# Designing a minibinder against an actinomycete acylphosphatase

How does a small protein grip a surface that is part greasy, part charged and part bare backbone? This site on an acylphosphatase from Actinomycetota combines a glycine-rich loop, a helix bearing tryptophans and arginines, and a second loop nearby. Any polar group that a binder covers here gives up water and needs a partner in return.

Target sequence: MLALHLTVSGRVQGVGFRWWAQNTARALGLAGRVRNLPDGRVEIIAQGEPDAVRRLLRFAIEAPTTTSRPGWVDDYDLSWPEPEPGKIGFYAG

Starting binder, 71 residues: MRFEFENEEEFREAMREYARENGIAEEIVEAFLEAILESEDLEEVLSDFDENYRRIFRPFVERYREWRRRQ

Co-folded model of the target and the binder:
Amino acid sequence: MLALHLTVSGRVQGVGFRWWAQNTARALGLAGRVRNLPDGRVEIIAQGEPDAVRRLLRFAIEAPTTTSRPGWVDDYDLSWPEPEPGKIGFYAG
Amino acid sequence: MRFEFENEEEFREAMREYARENGIAEEIVEAFLEAILESEDLEEVLSDFDENYRRIFRPFVERYREWRRRQ
């Protein structure tokens, strides 16, 4: 199991980015959450199968998008925290 | 509002056509569609869109809410 803490900046709020992230992470079978930060960035916390986590990371930061991701990502910060046992589901909020 | 739809697929197409008429980028429409079809809280879905998008989407949301009540 792999866990990801990703924060993206750019035109990522106000365009439906959280809903794209939720849908994409759920399709990959990942648990976690996405939320809008007060400074205009979006925070993604995800965990699950390592290949699925790596795919979410790729989809979230690639430019141009191959997944119809709304908005535009200019930059990101990434870390790999310890996974949390028993997490189920992926939510926005 | 002139939307006519009897199922989720027709709803998707009606919204895509409406969004196209209002110049909304396809990616934003798809994010909206994915969220609204899964959510019981339509105001929360709208909360992740800027005011210009919310203003355009709201009449469609109200029509969808009415249709869903009849199903």

All structures and binding effects here are computed, not measured, and may be mistaken. Each mutant is compared with the parent, the best design up to that point. Mutations always refer to the binder.

## p.Asp50Gln

The binder's Asp50 lies in a loop, resting against target Gly14 and forming a backbone-to-backbone hydrogen bond with it. Can a longer, neutral glutamine do the same job?

Predicted binding is reduced, and the mutant has no reliable placement on the target. Since glutamine offers the same backbone, aspartate's side chain may help shape the loop.

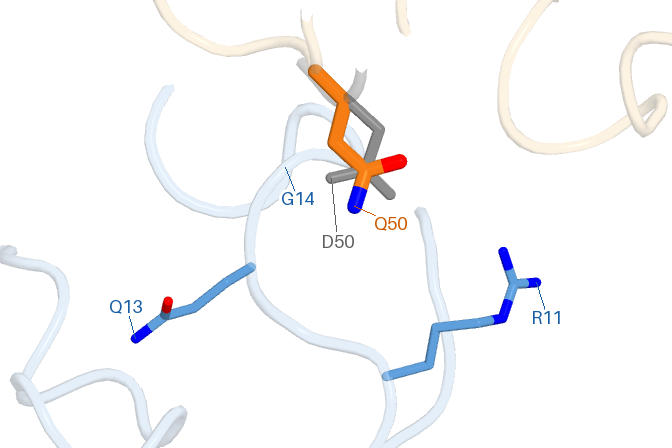
Close-up of p.Asp50Gln near target Arg11, Gln13 and Gly14, with the old side chain gray, the new one orange and target residues blue. These views use one predicted model apiece and draw its polar contacts as dashes; a bond that most other predictions lack is treated as absent in the text.

## p.Glu34Asn

Glu34, in the binder's second helix, leans on target Asn23. What happens when it becomes shorter and uncharged?

Predicted affinity is higher, making this the new parent. Asn34 still meets Asn23, while binder Asp48 gains contact with target Gly16 and loses a hydrogen bond to the Phe17 backbone. A compact amide plausibly suits its neutral neighbor better than a carboxylate does.

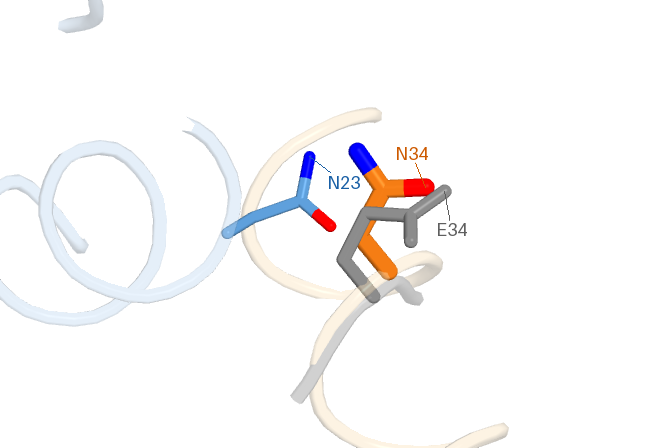
Close-up of p.Glu34Asn beside target Asn23.

## p.Glu38Ser + p.Glu44Ser + p.Phe49Met

Binder Glu38 forms a salt bridge with target Arg26, Glu44 touches Trp19, and Phe49 lies against Val15, Gly16 and Trp19. Will two serines and a methionine serve in their place?

The mutant is a much poorer predicted binder, with no dependable bound arrangement. Losing a charge pair and an aromatic ring could both matter, but their effects cannot be separated.

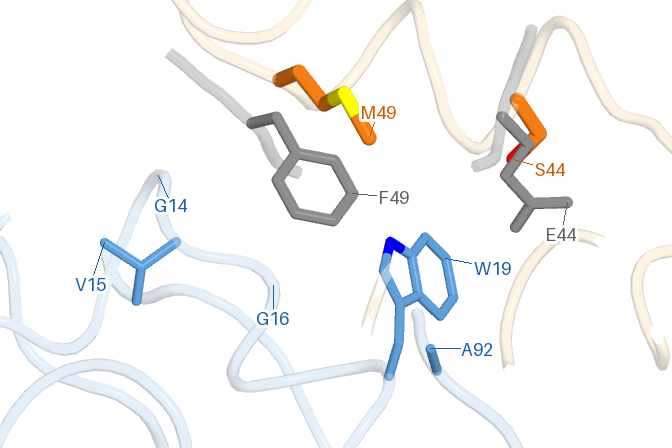
Close-up of p.Glu44Ser and p.Phe49Met, laid onto the parent's pose, near target Val15, Gly16 and Trp19.

## p.Ala35Gly

Ala35, in the binder's second helix, sits against target Trp19. What does removing its methyl group do?

Predicted binding is improved, and the mutation is kept. Gly35 only grazes Trp19, but binder Ala31 now reaches target Pro70. Glycine usually destabilizes helices, so the benefit may come from letting this one settle differently beside the bulky indole ring.

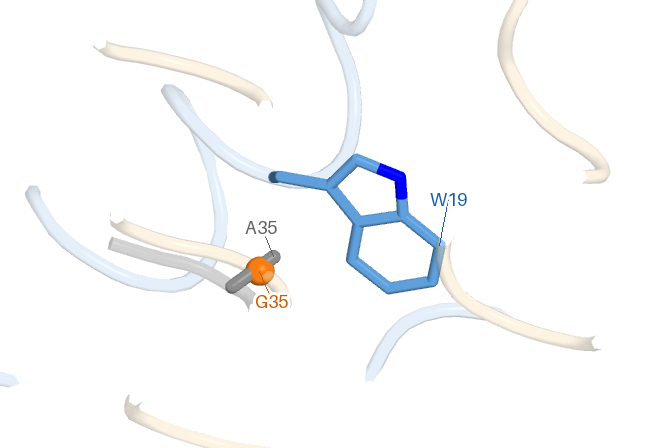
Close-up of p.Ala35Gly beside target Trp19.

## p.Glu27Gln

Binder Glu27 rests along the target loop of Ser68, Arg69 and Pro70. With an arginine so close, does its negative charge matter?

Predicted binding is essentially unchanged, so the parent stays. Gln27 touches the same residues, suggesting that the charge is dispensable.

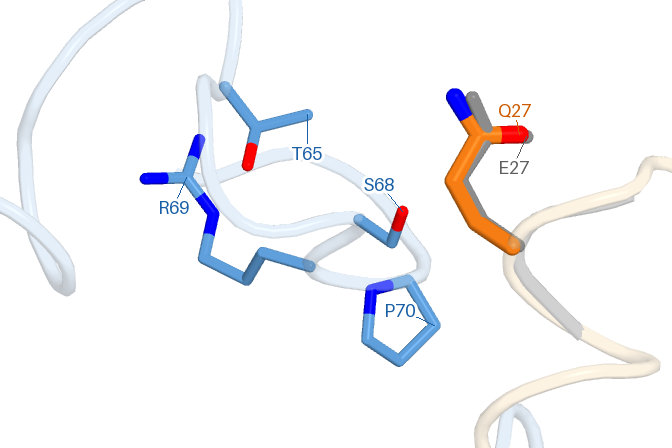
Close-up of p.Glu27Gln near target Ser68, Arg69 and Pro70.

## p.Glu38Gln + p.Asp48Trp + p.Asp50His

Binder Glu38 pairs with target Arg26, and Asp50 with Gly14. Asp48, ending the third helix, bonds backbone to backbone with Val15 and Gly16. It also forms a salt bridge with Arg18, hydrogen-bonds to that residue's backbone and to Asn36, and touches Trp19. Can an amide and two rings replace these acids?

Predicted affinity is far lower, and no trustworthy complex emerges. Tryptophan seems ill suited to the polar niche around Asp48, though any of the mutations could contribute.

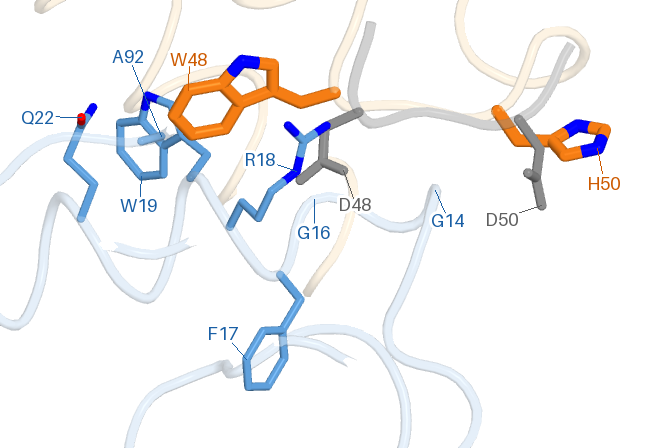
Close-up of p.Asp48Trp and p.Asp50His near target Gly14, Gly16, Arg18 and Trp19.

## p.Glu27Val + p.Ile28Phe + p.Asp48Gln

Binder Glu27 borders the target's Ser68 loop, Ile28 touches Val15, and Asp48 engages Arg18 and its surroundings. How do two hydrophobic replacements fare alongside a glutamine?

Predicted binding is greatly reduced, leaving the mutant's position uncertain. Glutamine can hydrogen-bond but cannot form the salt bridge, which is one possible cause among three simultaneous changes.

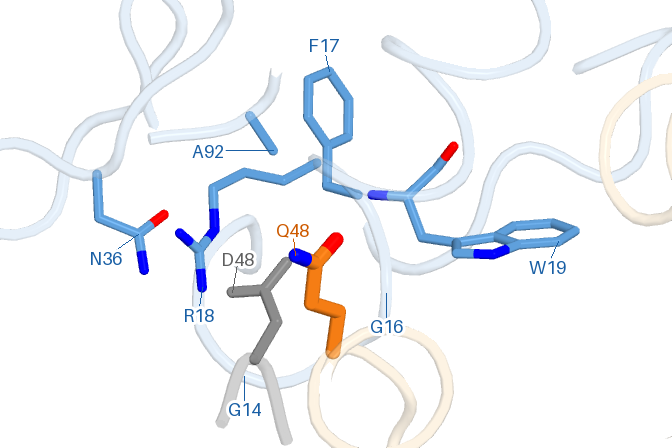
Close-up of p.Asp48Gln near target Gly16, Phe17, Arg18 and Asn36.

## p.Asp48Ser

Here binder Asp48, the partner of target Arg18 and Asn36, changes alone. Is a small hydroxyl side chain enough?

The mutant is a far poorer predicted binder and finds no convincing pose. Serine is small and polar, so the likely problem is the missing carboxylate, whose charge and reach suit both arginine and backbone NH groups.

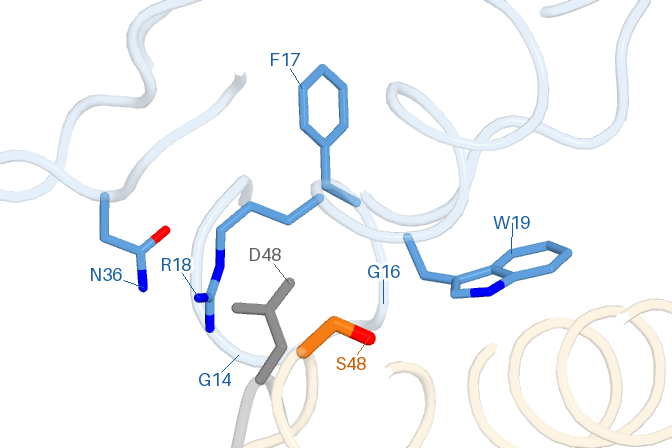
Close-up of p.Asp48Ser near target Gly16, Phe17, Arg18 and Asn36.

## p.Glu27Trp + p.Asn34Pro + p.Val45Ile

Binder Glu27 meets target Ser68 through Pro70, Asn34 meets Asn23, and the backbone of Val45 hydrogen-bonds to Trp19. What follows if all three become nonpolar?

Predicted affinity falls sharply, with no credible docking. Proline within a helix is a natural suspect because it breaks backbone hydrogen bonding, but the larger side chains at 27 and 45 may also interfere.

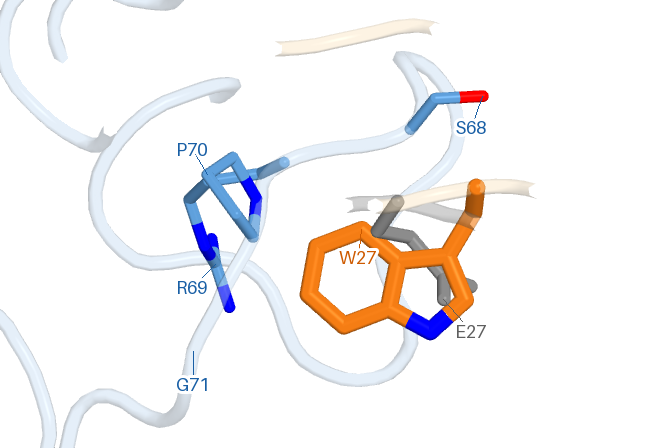
Close-up of p.Glu27Trp, laid onto the parent's pose, near target Ser68, Arg69 and Pro70.

## p.Tyr53Leu

Tyr53, in the binder's fourth helix, only brushes target Arg11, Gly14 and Val15. Does swapping so peripheral a residue register?

It does: predicted binding is improved, and this mutant becomes the parent. Leu53 skims Gly14 and Val15, while binder Asp50 loses its packing against Gly14. The contacts do not explain the gain, though leucine may suit the helix better.

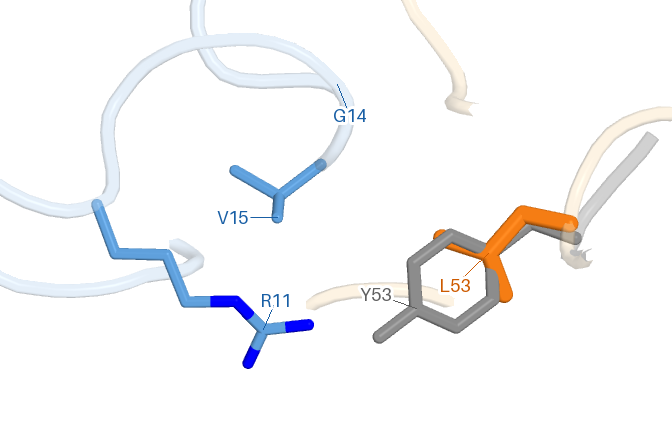
Close-up of p.Tyr53Leu near target Arg11, Gly14 and Val15.

## p.Asp48Met

In this parent, binder Asp48 again hydrogen-bonds to the backbone of target Phe17, alongside its links to Arg18 and Asn36. Could flexible methionine make use of neighboring Trp19 instead?

Predicted binding is severely reduced, and the complex is no longer well defined. Methionine would probably cover the target's hydrogen-bond donors without satisfying them.

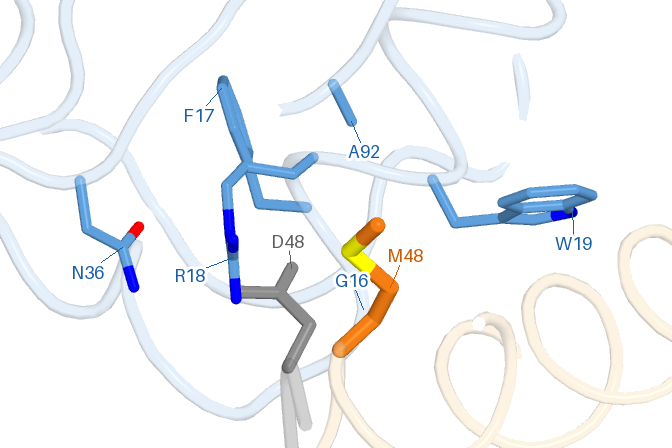
Close-up of p.Asp48Met near target Phe17, Arg18, Trp19 and Asn36.

## p.Asp48Leu

Leucine branches at the same carbon as aspartate. Can it stand in for binder Asp48 against target Gly16 through Trp19?

Predicted affinity is much lower, again without a reliable pose. A similar outline evidently cannot replace the charge and hydrogen bonds.

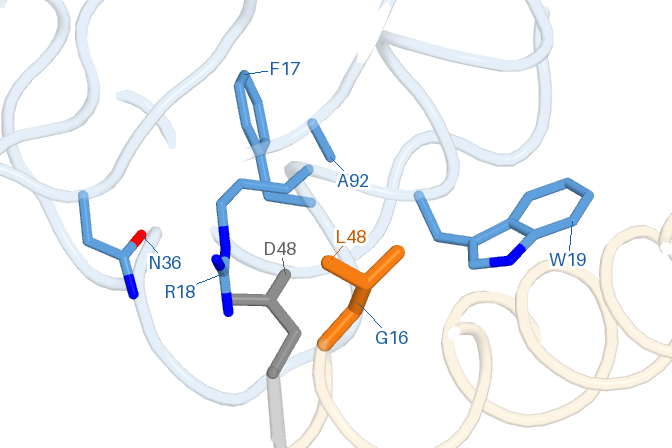
Close-up of p.Asp48Leu near target Gly16, Arg18, Trp19 and Asn36.

## p.Asn34Gly

Binder Asn34 lies against target Asn23, next in sequence to the glycine introduced earlier. What does a second glycine bring?

This is a much poorer predicted binder. Gly34 hardly reaches Asn23, and hydrogen bonds from binder Glu38 to Asn23 and from binder Ser47 to Arg18 disappear. The position seems to need a side chain, and consecutive glycines may also loosen the helix.

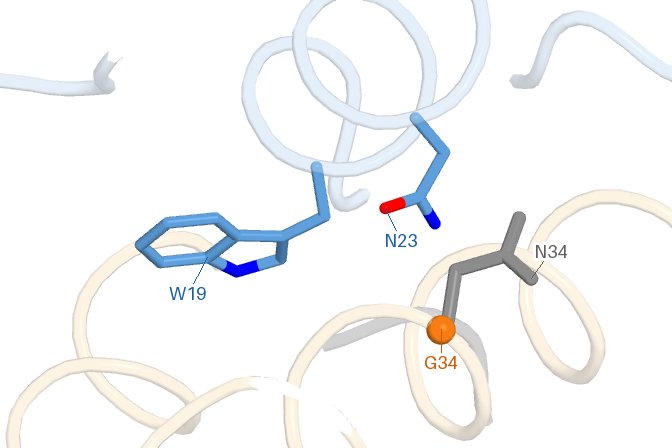
Close-up of p.Asn34Gly near target Trp19 and Asn23.

## p.Phe49His

Binder Phe49 extends from a loop to cover target Val15, Gly16 and Trp19. Will another aromatic ring do?

Predicted binding is strongly reduced, and the mutant cannot be placed with confidence. Histidine is smaller and more polar, probably a poor match for this greasy patch.

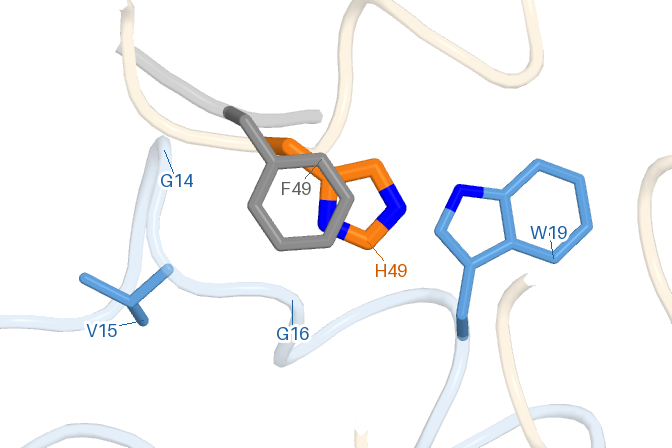
Close-up of p.Phe49His near target Val15, Gly16 and Trp19.

## p.Glu27Gly + p.Ser47Asp + p.Asn52Glu

Binder Glu27 lines the target's Ser68 loop, Ser47 hydrogen-bonds to Arg18, and Asn52 makes no lasting target contact. What comes of removing one acid and adding two elsewhere?

Predicted affinity is about the same, and the parent is retained. Gly27 and Asp47 barely meet their target neighbors, and Glu52 stays out of contact. Binder Glu26 gains a hydrogen bond to Ser68, while Glu44 leaves Trp19. Gains and losses may cancel.

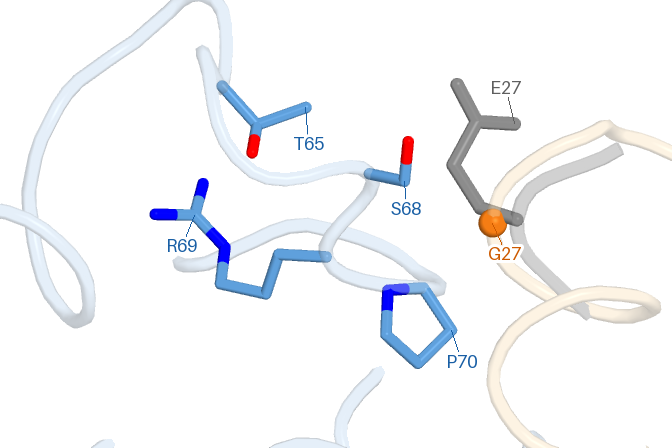
Close-up of p.Glu27Gly near target Ser68, Arg69 and Pro70.

## p.Val45Tyr

Val45, in the binder's third helix, hydrogen-bonds to target Trp19 through its backbone. What if it carries an aromatic ring?

Predicted affinity drops steeply, and no dependable pose remains. Tyrosine may crowd Trp19 or disturb the binder's own packing, displacing that backbone.

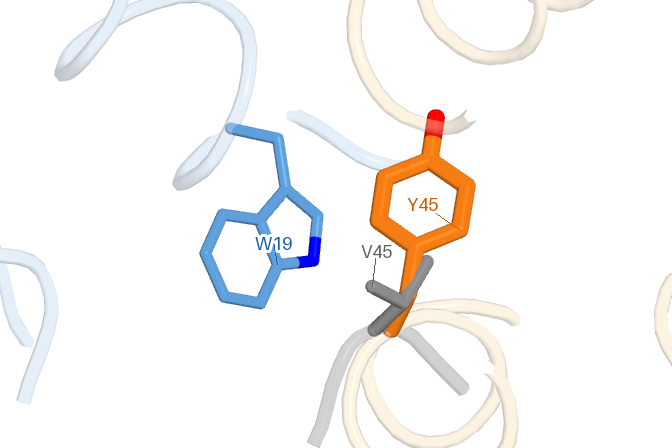
Close-up of p.Val45Tyr beside target Trp19.

## p.Glu27Lys

The parent still has Glu27 against target Ser68, Arg69 and Pro70. How does reversing its charge compare?

Predicted binding is greatly reduced. Lys27 keeps those contacts and adds target Thr65, so touching more is no guarantee. Since neutral glutamine is tolerated, repulsion from Arg69 is a likelier cause than loss of the acid.

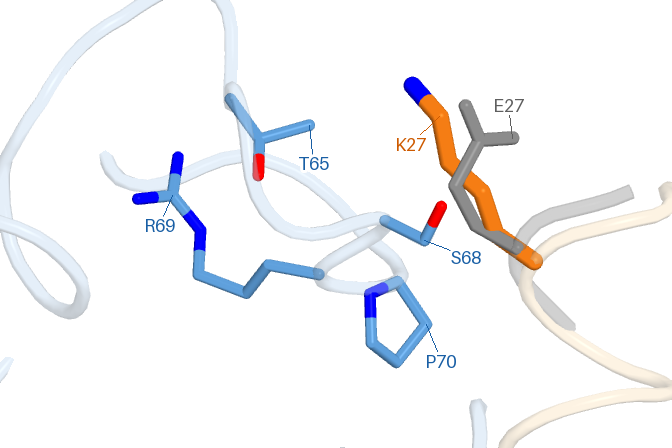
Close-up of p.Glu27Lys near target Thr65, Ser68, Arg69 and Pro70.

## p.Glu27Gly + p.Ile28Asn + p.Glu40Pro

Binder Glu27 flanks the target's Ser68 loop, Ile28 rests on Val15, and Glu40 sits in a loop without persistent target contact. How do glycine, asparagine and proline fare together?

Predicted affinity is higher, and all three mutations are kept. Asn28 hydrogen-bonds to the Val15 backbone, Gly27 only brushes the target, and Pro40 stays clear of it. Binder Glu26 bonds to Ser68 and Asp50 regains its packing against Gly14, while Glu38 loses its hydrogen bond to Asn23. The new Asn28 bond or a stiffer loop at Pro40 might help, but neither is tested alone.

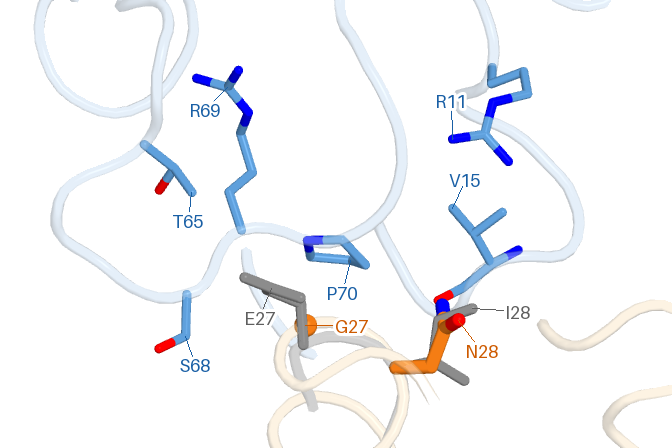
Close-up of p.Glu27Gly and p.Ile28Asn near target Val15, Ser68, Arg69 and Pro70.

## The resulting design

The best design carries p.Glu27Gly + p.Ile28Asn + p.Glu34Asn + p.Ala35Gly + p.Glu40Pro + p.Tyr53Leu. It is a far better predicted binder than the starting design, with a confidently modelled interface.

Final binder: MRFEFENEEEFREAMREYARENGIAEGNVEAFLNGILESPDLEEVLSDFDENLRRIFRPFVERYREWRRRQ

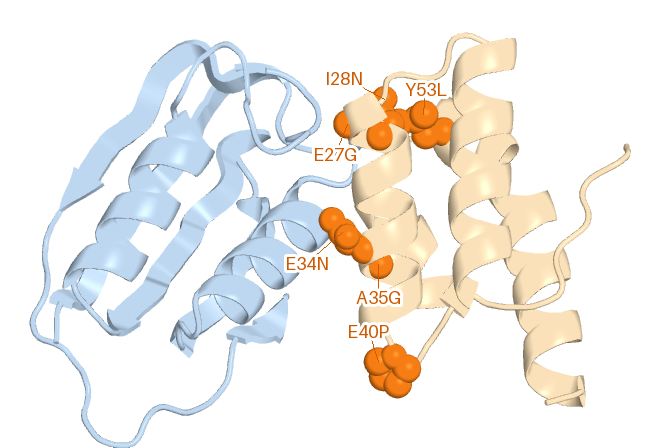
The whole final complex, with the target pale blue, the binder pale orange and side chains that differ from the start as orange spheres.

## What this target wants

The predictions favor an interface centered on binder positions 48 to 50. Aspartate at 48 meets target Arg18, Asn36 and the backbone from Val15 to Arg18, and every replacement tried is disfavored. Phenylalanine at 49 covers Val15, Gly16 and Trp19, while aspartate at 50 pairs its backbone with Gly14.

Around this center, the models favor asparagine at 34 against Asn23, glycine at 35 beside Trp19, valine at 45 and leucine at 53. They also accommodate glycine at 27, asparagine at 28 and proline at 40, favored as a set. Binder Glu38 pairs with Arg26, Ser47 with Arg18 and Glu26 with Ser68, although their separate contributions are unknown.

The predictions argue against neutral residues at 48, histidine at 49, glutamine at 50, a bulky ring at 45, glycine at 34 next to Gly35, and a positive charge at 27 near target Arg69.